Antibody variants against a HicA family toxin

The starting design is an antibody Fv whose heavy-chain and light-chain loops both rest against the target, the toxin of a bacterial HicA family toxin-antitoxin system.

Target sequence: MSKWDKLLTRICALQKDIRFDELCKVLESYGYEMKTPKSGSSHCTFRKSGCRPITIPKHEPIKKVYVEMVKQIVESEAINDENLS

Starting design: VH: QVQLVQSGAEVKKPGSSVKVSCKASGYTFTDGQINWVRQAPGQGLEYLGIILPNVDYTNYNEKFKGRVTITADKSTSTAYMELSSLRSEDTAVYYCARENILILRADEDIYVWGQGTMVTVSS VL: DVVMTQSPLSLPVTLGQPASISCRSSQSHLDDDGAANLYWFQQRPGQSPRRLIYQVSYRDSGVPDRFSGSGSGTDFTLKISRVEAEDVGVYYCMQEFQFINTFGQGTKLEIK

Computed backbone of the complex, before any changes:
């Protein structure tokens, strides 16, 4: 199992040790662009055309609710890719 | 079709509690978040709190912390809002509202409101 | 705590004329990108509210294109290019930040 596959498995299992940079990598791999406020905010916003923006605090440990948001992106994008026409 | 159906109207005495239910259908319950909002007669909308059912995450308007509890039962796709220590100023229509966590490109989510539950607090 | 302030609170409009509703955030929890989830809701008399606009300027499906949203930072506007009879009701802005939602006071739109 690749390092990437292991990361997705940990996110989908809602593990407590997910790092902020790991969530960023996954969001970017699904087409989200990270937008950082001018002065280095306590959070980052991720945007994708036609999708609601996602704001994730930078402070670790990352709360499970934010890992859940990324998990739903992973699961929804896989389903949408299969059903696109 | 996404639908939220709320429990019926209630009449309560001051000092008691009320628990309003919100049964969801037409989507995977854990893909959405449920907000609770109230509206006193002739007044504006007032936010109470939110639940994300898959992780049982809740967050509340500070005004209501200590009196409001929001829960969900995934097996019945039902959210609940309980308000304790009721006062006459808690007389309002209580709404649940649902939003998907994502708005996906081809399948836009909609923001769906329940029909409202009138809660009357009187002595 | 964020306070959302709408103006006007009452908006009589002649049919076919434009209408504009303003919404301002108090900035207590905002940064440069903090207004990302700004919503507009419509509540017709006797009905549950309905979302019109999300993310400042995106219309929900089925919302007529005479409705438009704009703004940035702390200042946001809902415009109706030509008011129709069905537009009567109360309009609310709402800001979401990290699972805290805050409504404005509402703007009652009426036909003169």
């Amino acid at each position: 199992m690749s390092k990437w596959d292991k990361l997705l498995t940990r996110i989908c299992a809602l593990q407590k040790d997910i790092r902020f940079d790991e969530l960023c990598k996954v969001l970017e791999s699904y087409g989200y662009e990270m937008k950082t406020p001018k002065s280095g905010s306590s959070h980052c916003t991720f945007r994708k055309s036609g999708c609601r923006p996602i704001t994730i605090p930078k402070h670790e440990p990352i709360k499970k609710v934010y890992v859940e948001m990324v998990k739903q992106i992973v699961e929804s994008e896989a389903i949408n890719d299969e059903n696109l026409s | 079709q996404v639908q939220l159906v709320q429990s019926g109207a209630e009449v309560k005495k001051p000092g008691s509690s009320v628990k309003v239910s919100c049964k969801a259908s037409g989507y995977t319950f854990t893909d959405g978040q449920i907000n609770w909002v109230r509206q006193a007669p002739g007044q504006g909308l007032e936010y109470l709190g939110i639940i994300l059912p898959n992780v049982d995450y809740t967050n509340y308007n500070e005004k209501f912390k200590g009196r409001v509890t929001i829960t969900a039962d995934k097996s019945t796709s039902t959210a609940y809002m309980e308000l304790s220590s009721l006062r006459s100023e808690d007389t309002a229509v209580y709404y649940c509202a649902r939003e998907n966590i994502l708005i996906l490109r081809a399948d836009e989510d909609i923001y769906v409101w329940g029909q409202g539950t009138m809660v009357t607090v009187s002595s | 705590d964020v306070v959302m302030t709408q103006s006007p609170l009452s908006l009589p409009v002649t049919l076919g004329q434009p209408a504009s509703i303003s919404c301002r955030s108090s900035q207590s929890h905002l940064d440069d990108d903090g207004a990302a989830n700004l919503y507009w809701f419509q509540q017709r008399p006797g009905q549950s509210p309905r979302r019109l606009i999300y993310q400042v300027s995106y219309r929900d499906s089925g919302v007529p294109d005479r409705f438009s949203g704009s703004g940035s930072g702390t200042d946001f506007t809902l415009k109706i290019s030509r008011v129709e009879a069905e537009d009567v009701g109360v309009y609310y802005c709402m800001q979401e930040f990290q699972f805290i939602n805050t409504f404005g006071q509402g703007t009652k739109l009426e036909i003169k």

All structures here are computed, so every binding effect is a prediction rather than a measurement. Numbering runs sequentially along each chain.

Heavy-chain CDR-H3 lies between target loop residue R52 and the helix bearing Q72 and I73, while CDR-H2 covers target V65 and E68. The light-chain loops reach target K38, H43, R47 and Y66. Each mutant is built on the best design so far, called the parent.

Q: How does heavy-chain N54R stack up against the parent on predicted binding?

A: Roughly level, so the parent stays. In CDR-H2, a hydrogen bond to target E68 becomes a salt bridge. However, the pose shifts and neighbouring residues lose their packing against target K64 and V65, which may cancel the benefit.

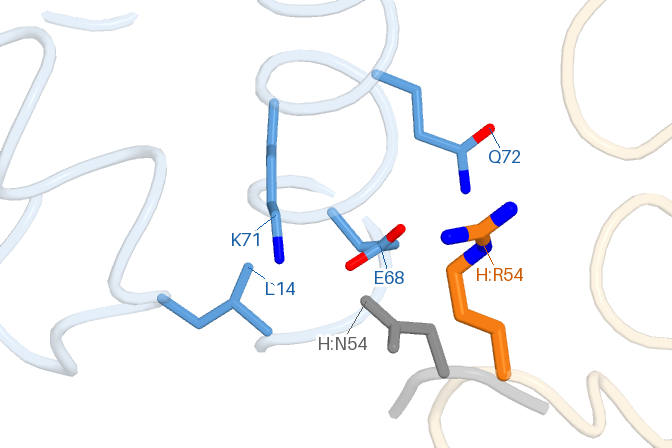
Heavy-chain N54R near target L14, E68, K71 and Q72, with the old side chain gray, the new one orange and target residues blue. Only one of the repeated predictions is pictured each time, with dashes for its possible hydrogen bonds; some don't hold up in repeat predictions, and the text doesn't count them.

Q: With heavy-chain I101Y/R105L and light-chain F99G, would the modelled complex be more or less stable?

A: Far less stable, with no reliable pose. In the parent, heavy-chain I101 meets target R52 and Q72, heavy-chain R105 has no steady partner, and light-chain F99 covers target V65 and Y66. Glycine removes that cover and tyrosine may crowd CDR-H3, but their effects cannot be separated.

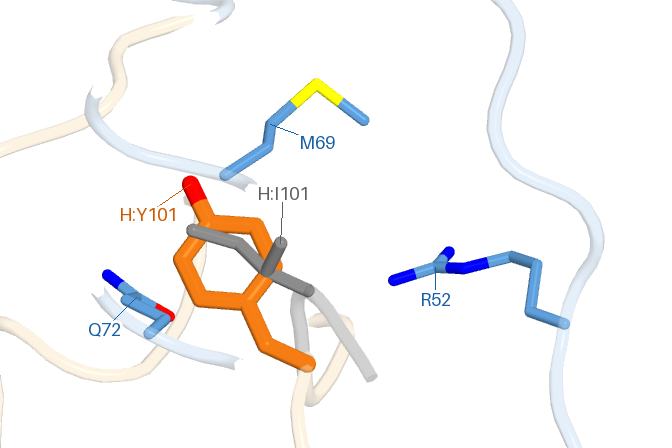
Heavy-chain I101Y overlaid on the parent's pose, with target R52, M69 and Q72.

Q: Would dropping heavy-chain N100W/L104Y with light-chain D33V from the panel mean missing a better binder?

A: No, predicted binding is about the same. Tryptophan loses a backbone hydrogen bond to target R52, and tyrosine leans on target G50 instead of S76. Valine trades the salt bridge with target R47 for a backbone hydrogen bond, suggesting that this charge pair is dispensable.

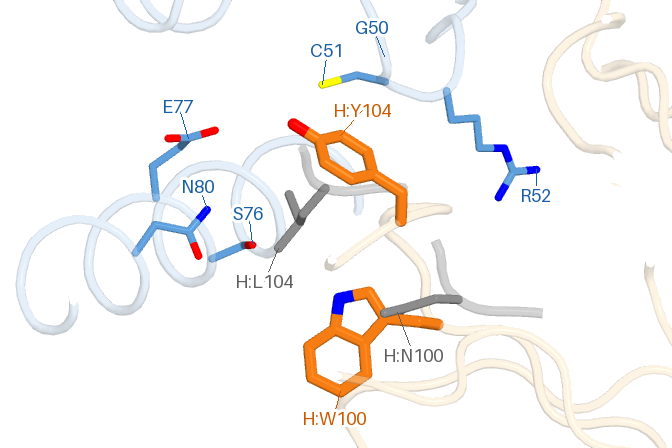
Heavy-chain L104Y and N100W, with target G50, C51, R52 and S76.

Q: Going by predicted binding, would I regret ordering heavy-chain L102Y with light-chain D31R/F97N?

A: Probably; it is predicted to bind much worse and cannot be placed with confidence. The parent's leucine rests on target Q72 and I73, its aspartate grazes target P37, and its phenylalanine lies against target H43. Disturbed packing is plausible, though no single swap can be blamed.

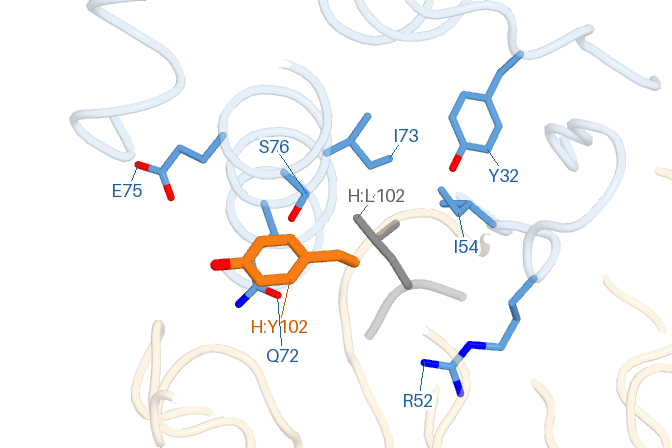
Heavy-chain L102Y overlaid on the parent's pose, with target R52, Q72, I73 and S76.

Q: Is heavy-chain A106L predicted to be affinity-enhancing, affinity-reducing or affinity-neutral?

A: Affinity-neutral, and it is not kept. Where the CDR-H3 alanine has no steady contact, leucine lies along target G50, C51 and R52 and bonds backbone to backbone with G50. Losses elsewhere, at target V65 and K38, may offset this.

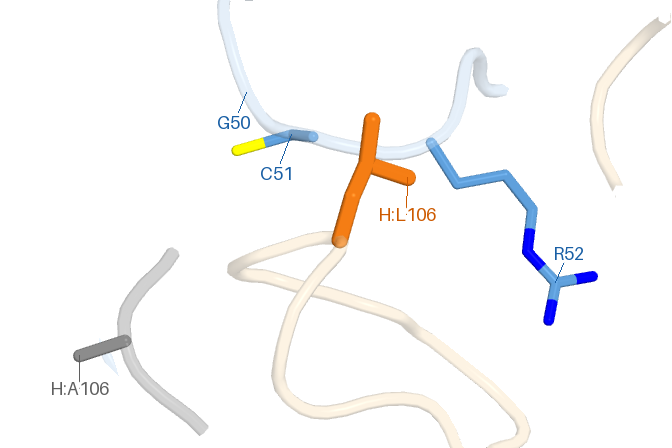
Heavy-chain A106L with target G50, C51 and R52, the parent overlaid on the mutant's pose.

Q: How does heavy-chain N100S with light-chain D33N/N37Y compare with the parent on predicted binding?

A: Ahead of it, and this mutant becomes the parent. Serine keeps the backbone hydrogen bond to target R52. In CDR-L1, asparagine replaces the salt bridge to target R47 with a hydrogen bond, and tyrosine bonds to the backbone of target P53. The unchanged heavy-chain I103 now reaches target I54 and M69. Burying that hydrophobic surface may explain the gain, though no swap is isolated.

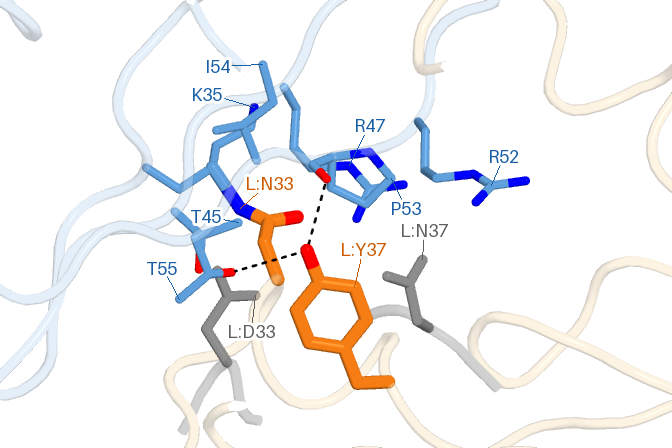
Light-chain D33N and N37Y, with target K35, R47, R52 and P53.

Q: If heavy-chain L52V/L102P/I103K went into the binder, would the modelled complex be more or less stable?

A: Less stable. Valine, like leucine before it, only brushes target V65, and proline picks up target M69. The parent's I103 nestles among target R52, I54, M69, Q72 and I73, with backbone hydrogen bonds to R52 and Q72, whereas lysine merely grazes R52. A charge probably suits this largely hydrophobic pocket poorly.

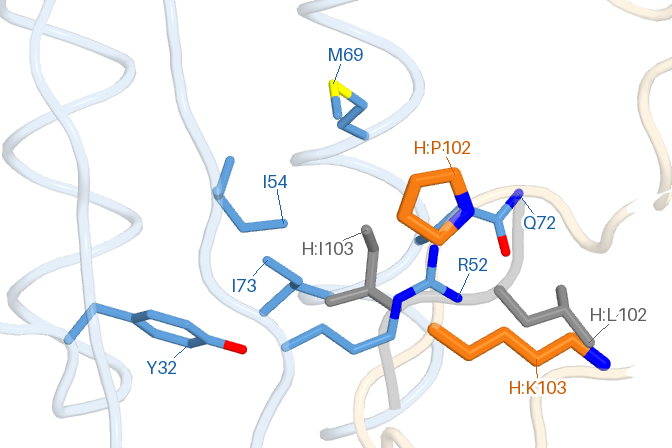
Heavy-chain I103K and L102P, with target R52, I54, M69 and I73.

Q: If I skip heavy-chain L102T/A106E with light-chain N33W, do I miss a better binder?

A: No; predicted binding falls sharply and no dependable pose emerges. Heavy-chain L102 has little contact to lose, but heavy-chain A106 touches target R52, and light-chain N33 fits against target K35 and R47. Tryptophan may be too bulky there, although the other swaps could also contribute.

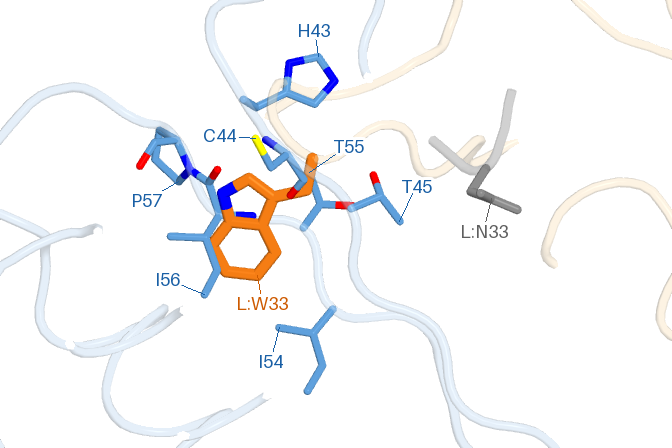
Light-chain N33W overlaid on the parent's pose, with target H43, T45, T55 and P57.

Q: Is heavy-chain I101F something I'd regret ordering?

A: Probably; this swap alone makes predicted binding far worse and leaves the pose uncertain. The parent's isoleucine bonds to target Q72 through its backbone. Phenylalanine could offer the same bond, so its ring may instead upset the shape of CDR-H3.

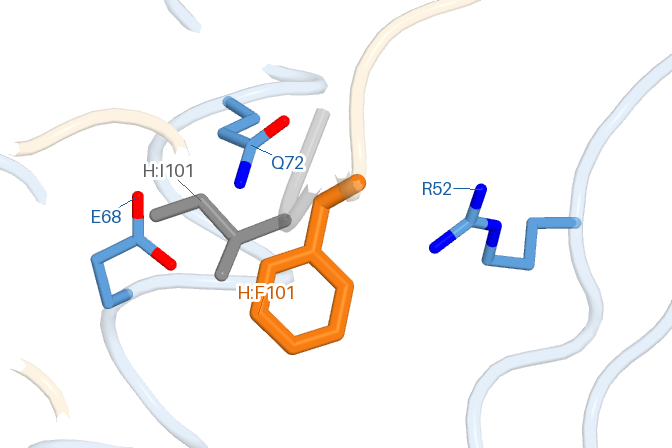
Heavy-chain I101F overlaid on the parent's pose, with target R52, E68 and Q72.

Q: Is heavy-chain L52V/L102N with light-chain Y37N expected to enhance affinity, reduce it or leave it unchanged?

A: Enhance it, and all three swaps carry forward. Valine settles against target V65, which leucine only brushes, while heavy-chain N102 stays marginal near target Q72. Restoring light-chain N37 gives up the bond to target P53, so that bond appears unnecessary. These small contact changes do not fully explain the gain.

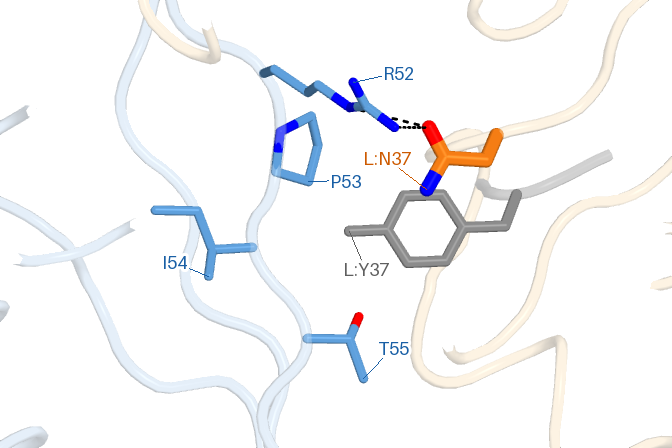
Light-chain Y37N, with target R52, P53, I54 and T55.

Q: Where does heavy-chain N102Y/I103T with light-chain H29E stand against the parent on predicted binding?

A: Behind it. Tyrosine spreads over target R52, M69, Q72 and I73, and glutamate gains a hydrogen bond to target H43. The smaller, polar threonine, however, loses isoleucine's pocket contacts and backbone bonds. The additions apparently cannot compensate.

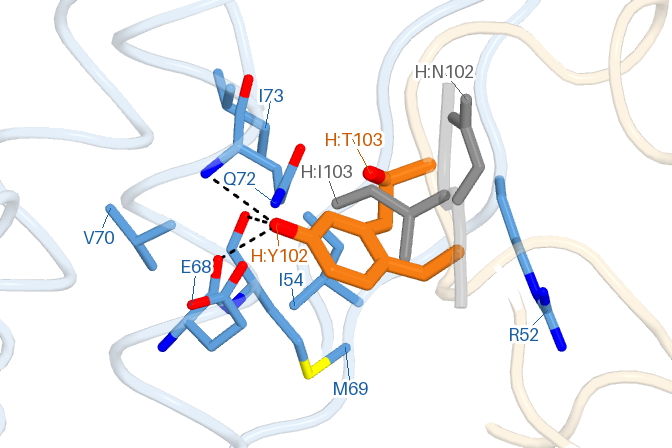
Heavy-chain I103T and N102Y, with target R52, I54, M69, Q72 and I73.

Q: Would light-chain F97H make the modelled complex more or less stable?

A: Less stable. Both rings sit against target H43 from CDR-L3, so the contacts alone do not explain it. The more hydrophobic phenylalanine may simply be a better packing partner.

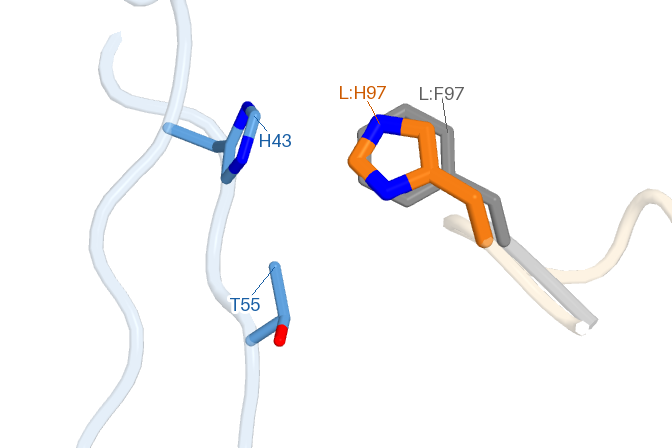
Light-chain F97H, with target H43 and T55.

Q: Would leaving out heavy-chain N102M/L104I with light-chain F99W cost me a better binder?

A: No, predicted binding declines steeply. Methionine reaches target I54, M69 and I73, isoleucine meets target S76, and tryptophan keeps target V65 and M69 but loses Y66. The pose shifts, and heavy-chain I103 loses its contact with target I54 and its backbone bond to R52. Methionine may be competing with its neighbour for the pocket.

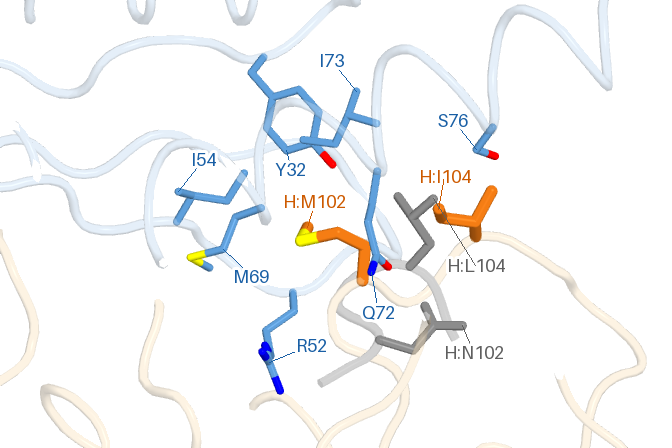
Heavy-chain L104I and N102M, with target I54, M69, I73 and S76.

Q: Would I regret ordering heavy-chain Y57R/I101L with light-chain A35S?

A: Probably; computed binding is much poorer, without a trustworthy pose. The parent's tyrosine covers target V65, its isoleucine backbone bonds to target Q72, and its alanine skims target R47. Arginine may suit the nonpolar valine poorly, or leucine may reshape CDR-H3; this mutant cannot tell us which.

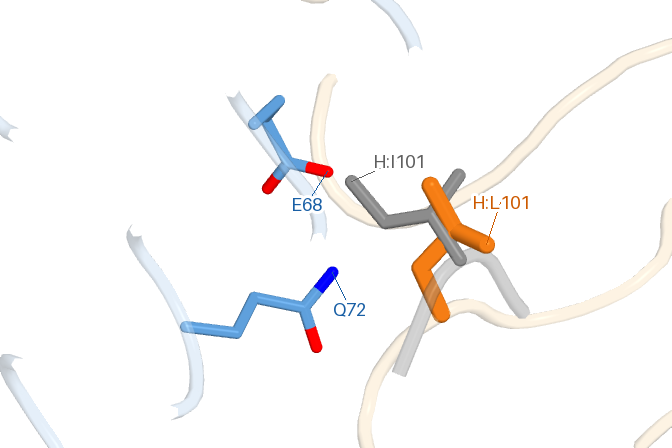
Heavy-chain I101L overlaid on the parent's pose, with target E68 and Q72.

Q: How would you categorise the predicted effect of light-chain Q98L on affinity: enhancing, reducing or neutral?

A: Enhancing, and the mutant becomes the parent. The CDR-L3 glutamine only skirts target H43, P57 and Y66, whereas leucine presses against target T55 and Y66. A nonpolar side chain probably matches the threonine methyl and tyrosine ring better.

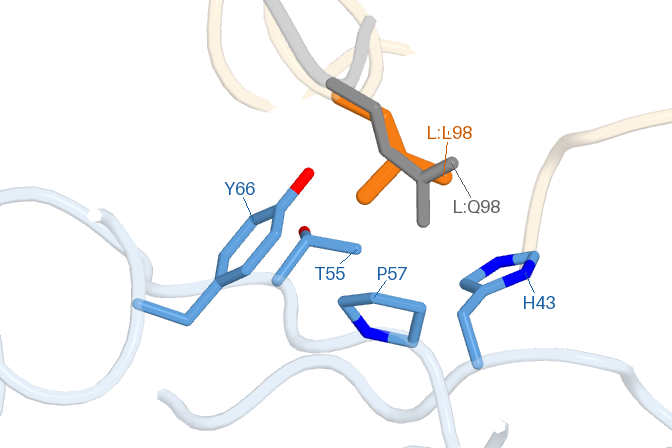
Light-chain Q98L, with target H43, T55, P57 and Y66.

Q: How does heavy-chain N102P/I103V with light-chain N33D fare against the parent on predicted binding?

A: Far behind it. Proline contacts target M69 and aspartate restores the salt bridge to target R47, but valine loses isoleucine's pocket contacts and backbone bonds. Valine may be too short, or the rigid proline may redirect the loop.

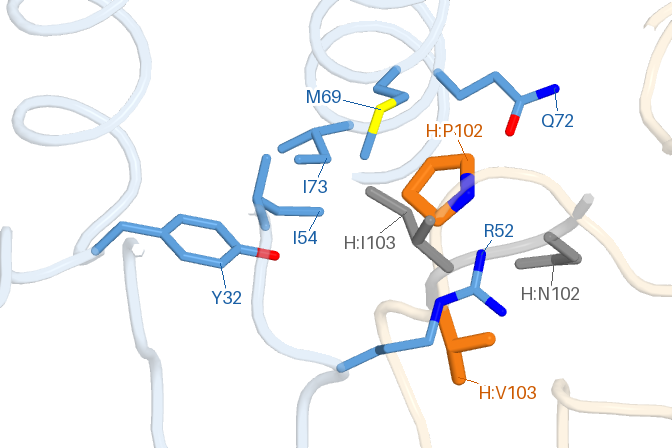
Heavy-chain I103V and N102P, with target R52, I54, M69 and I73.

Q: With heavy-chain I103E, would the modelled complex be more or less stable?

A: Far less stable, and no convincing pose remains. This swap isolates the isoleucine that sits against target I54, M69 and I73. Burying a carboxylate there is probably too costly, even with the positive target R52 nearby.

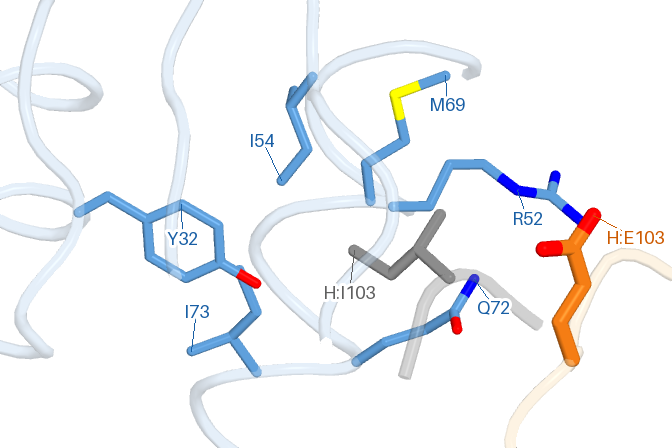
Heavy-chain I103E overlaid on the parent's pose, with target R52, I54, M69 and I73.

The best design of the series carries heavy-chain L52V/N100S/L102N and light-chain D33N/Q98L. It is predicted to bind far better than the start, with moderate confidence in its modelled interface.

Final design: VH: QVQLVQSGAEVKKPGSSVKVSCKASGYTFTDGQINWVRQAPGQGLEYLGIIVPNVDYTNYNEKFKGRVTITADKSTSTAYMELSSLRSEDTAVYYCARESINILRADEDIYVWGQGTMVTVSS VL: DVVMTQSPLSLPVTLGQPASISCRSSQSHLDDNGAANLYWFQQRPGQSPRRLIYQVSYRDSGVPDRFSGSGSGTDFTLKISRVEAEDVGVYYCMQEFLFINTFGQGTKLEIK

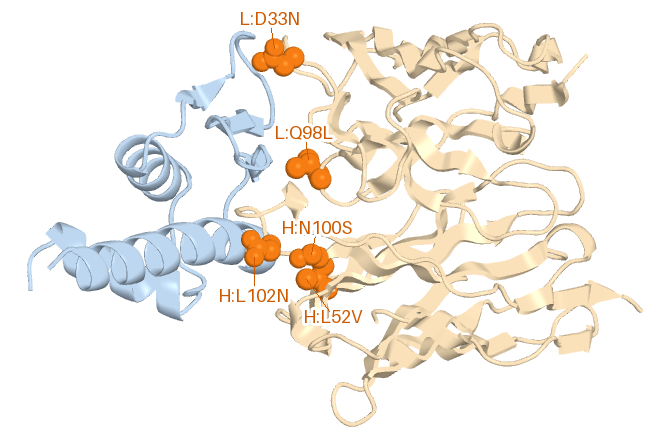
The whole final complex, with the target pale blue, the binder pale orange and side chains that differ from the start as orange spheres.

The predictions favor an interface centred on heavy-chain I103, with its side chain against target I54, M69 and I73 and its backbone bonded to target R52 and Q72. Every mutant replacing it or heavy-chain I101 fares worse, although only I103E and I101F are tested alone. Between these isoleucines, a lightly engaged asparagine is compatible with the best predicted binding, while mutants that press heavy-chain position 102 onto target M69 all fall behind.

Around that centre, the predictions favor hydrophobic cover: light-chain F97 on target H43, light-chain L98 on target T55 and Y66, and light-chain F99 with heavy-chain V52, V55 and Y57 around target V65. Heavy-chain E99 keeps its salt bridge to target R52, but mutants adding salt bridges to target E68 or R47 show no net gain. The changes to avoid are charge at heavy-chain 103, an aromatic ring at heavy-chain 101, a polar residue at light-chain 97, and new contacts that come at the expense of heavy-chain I103.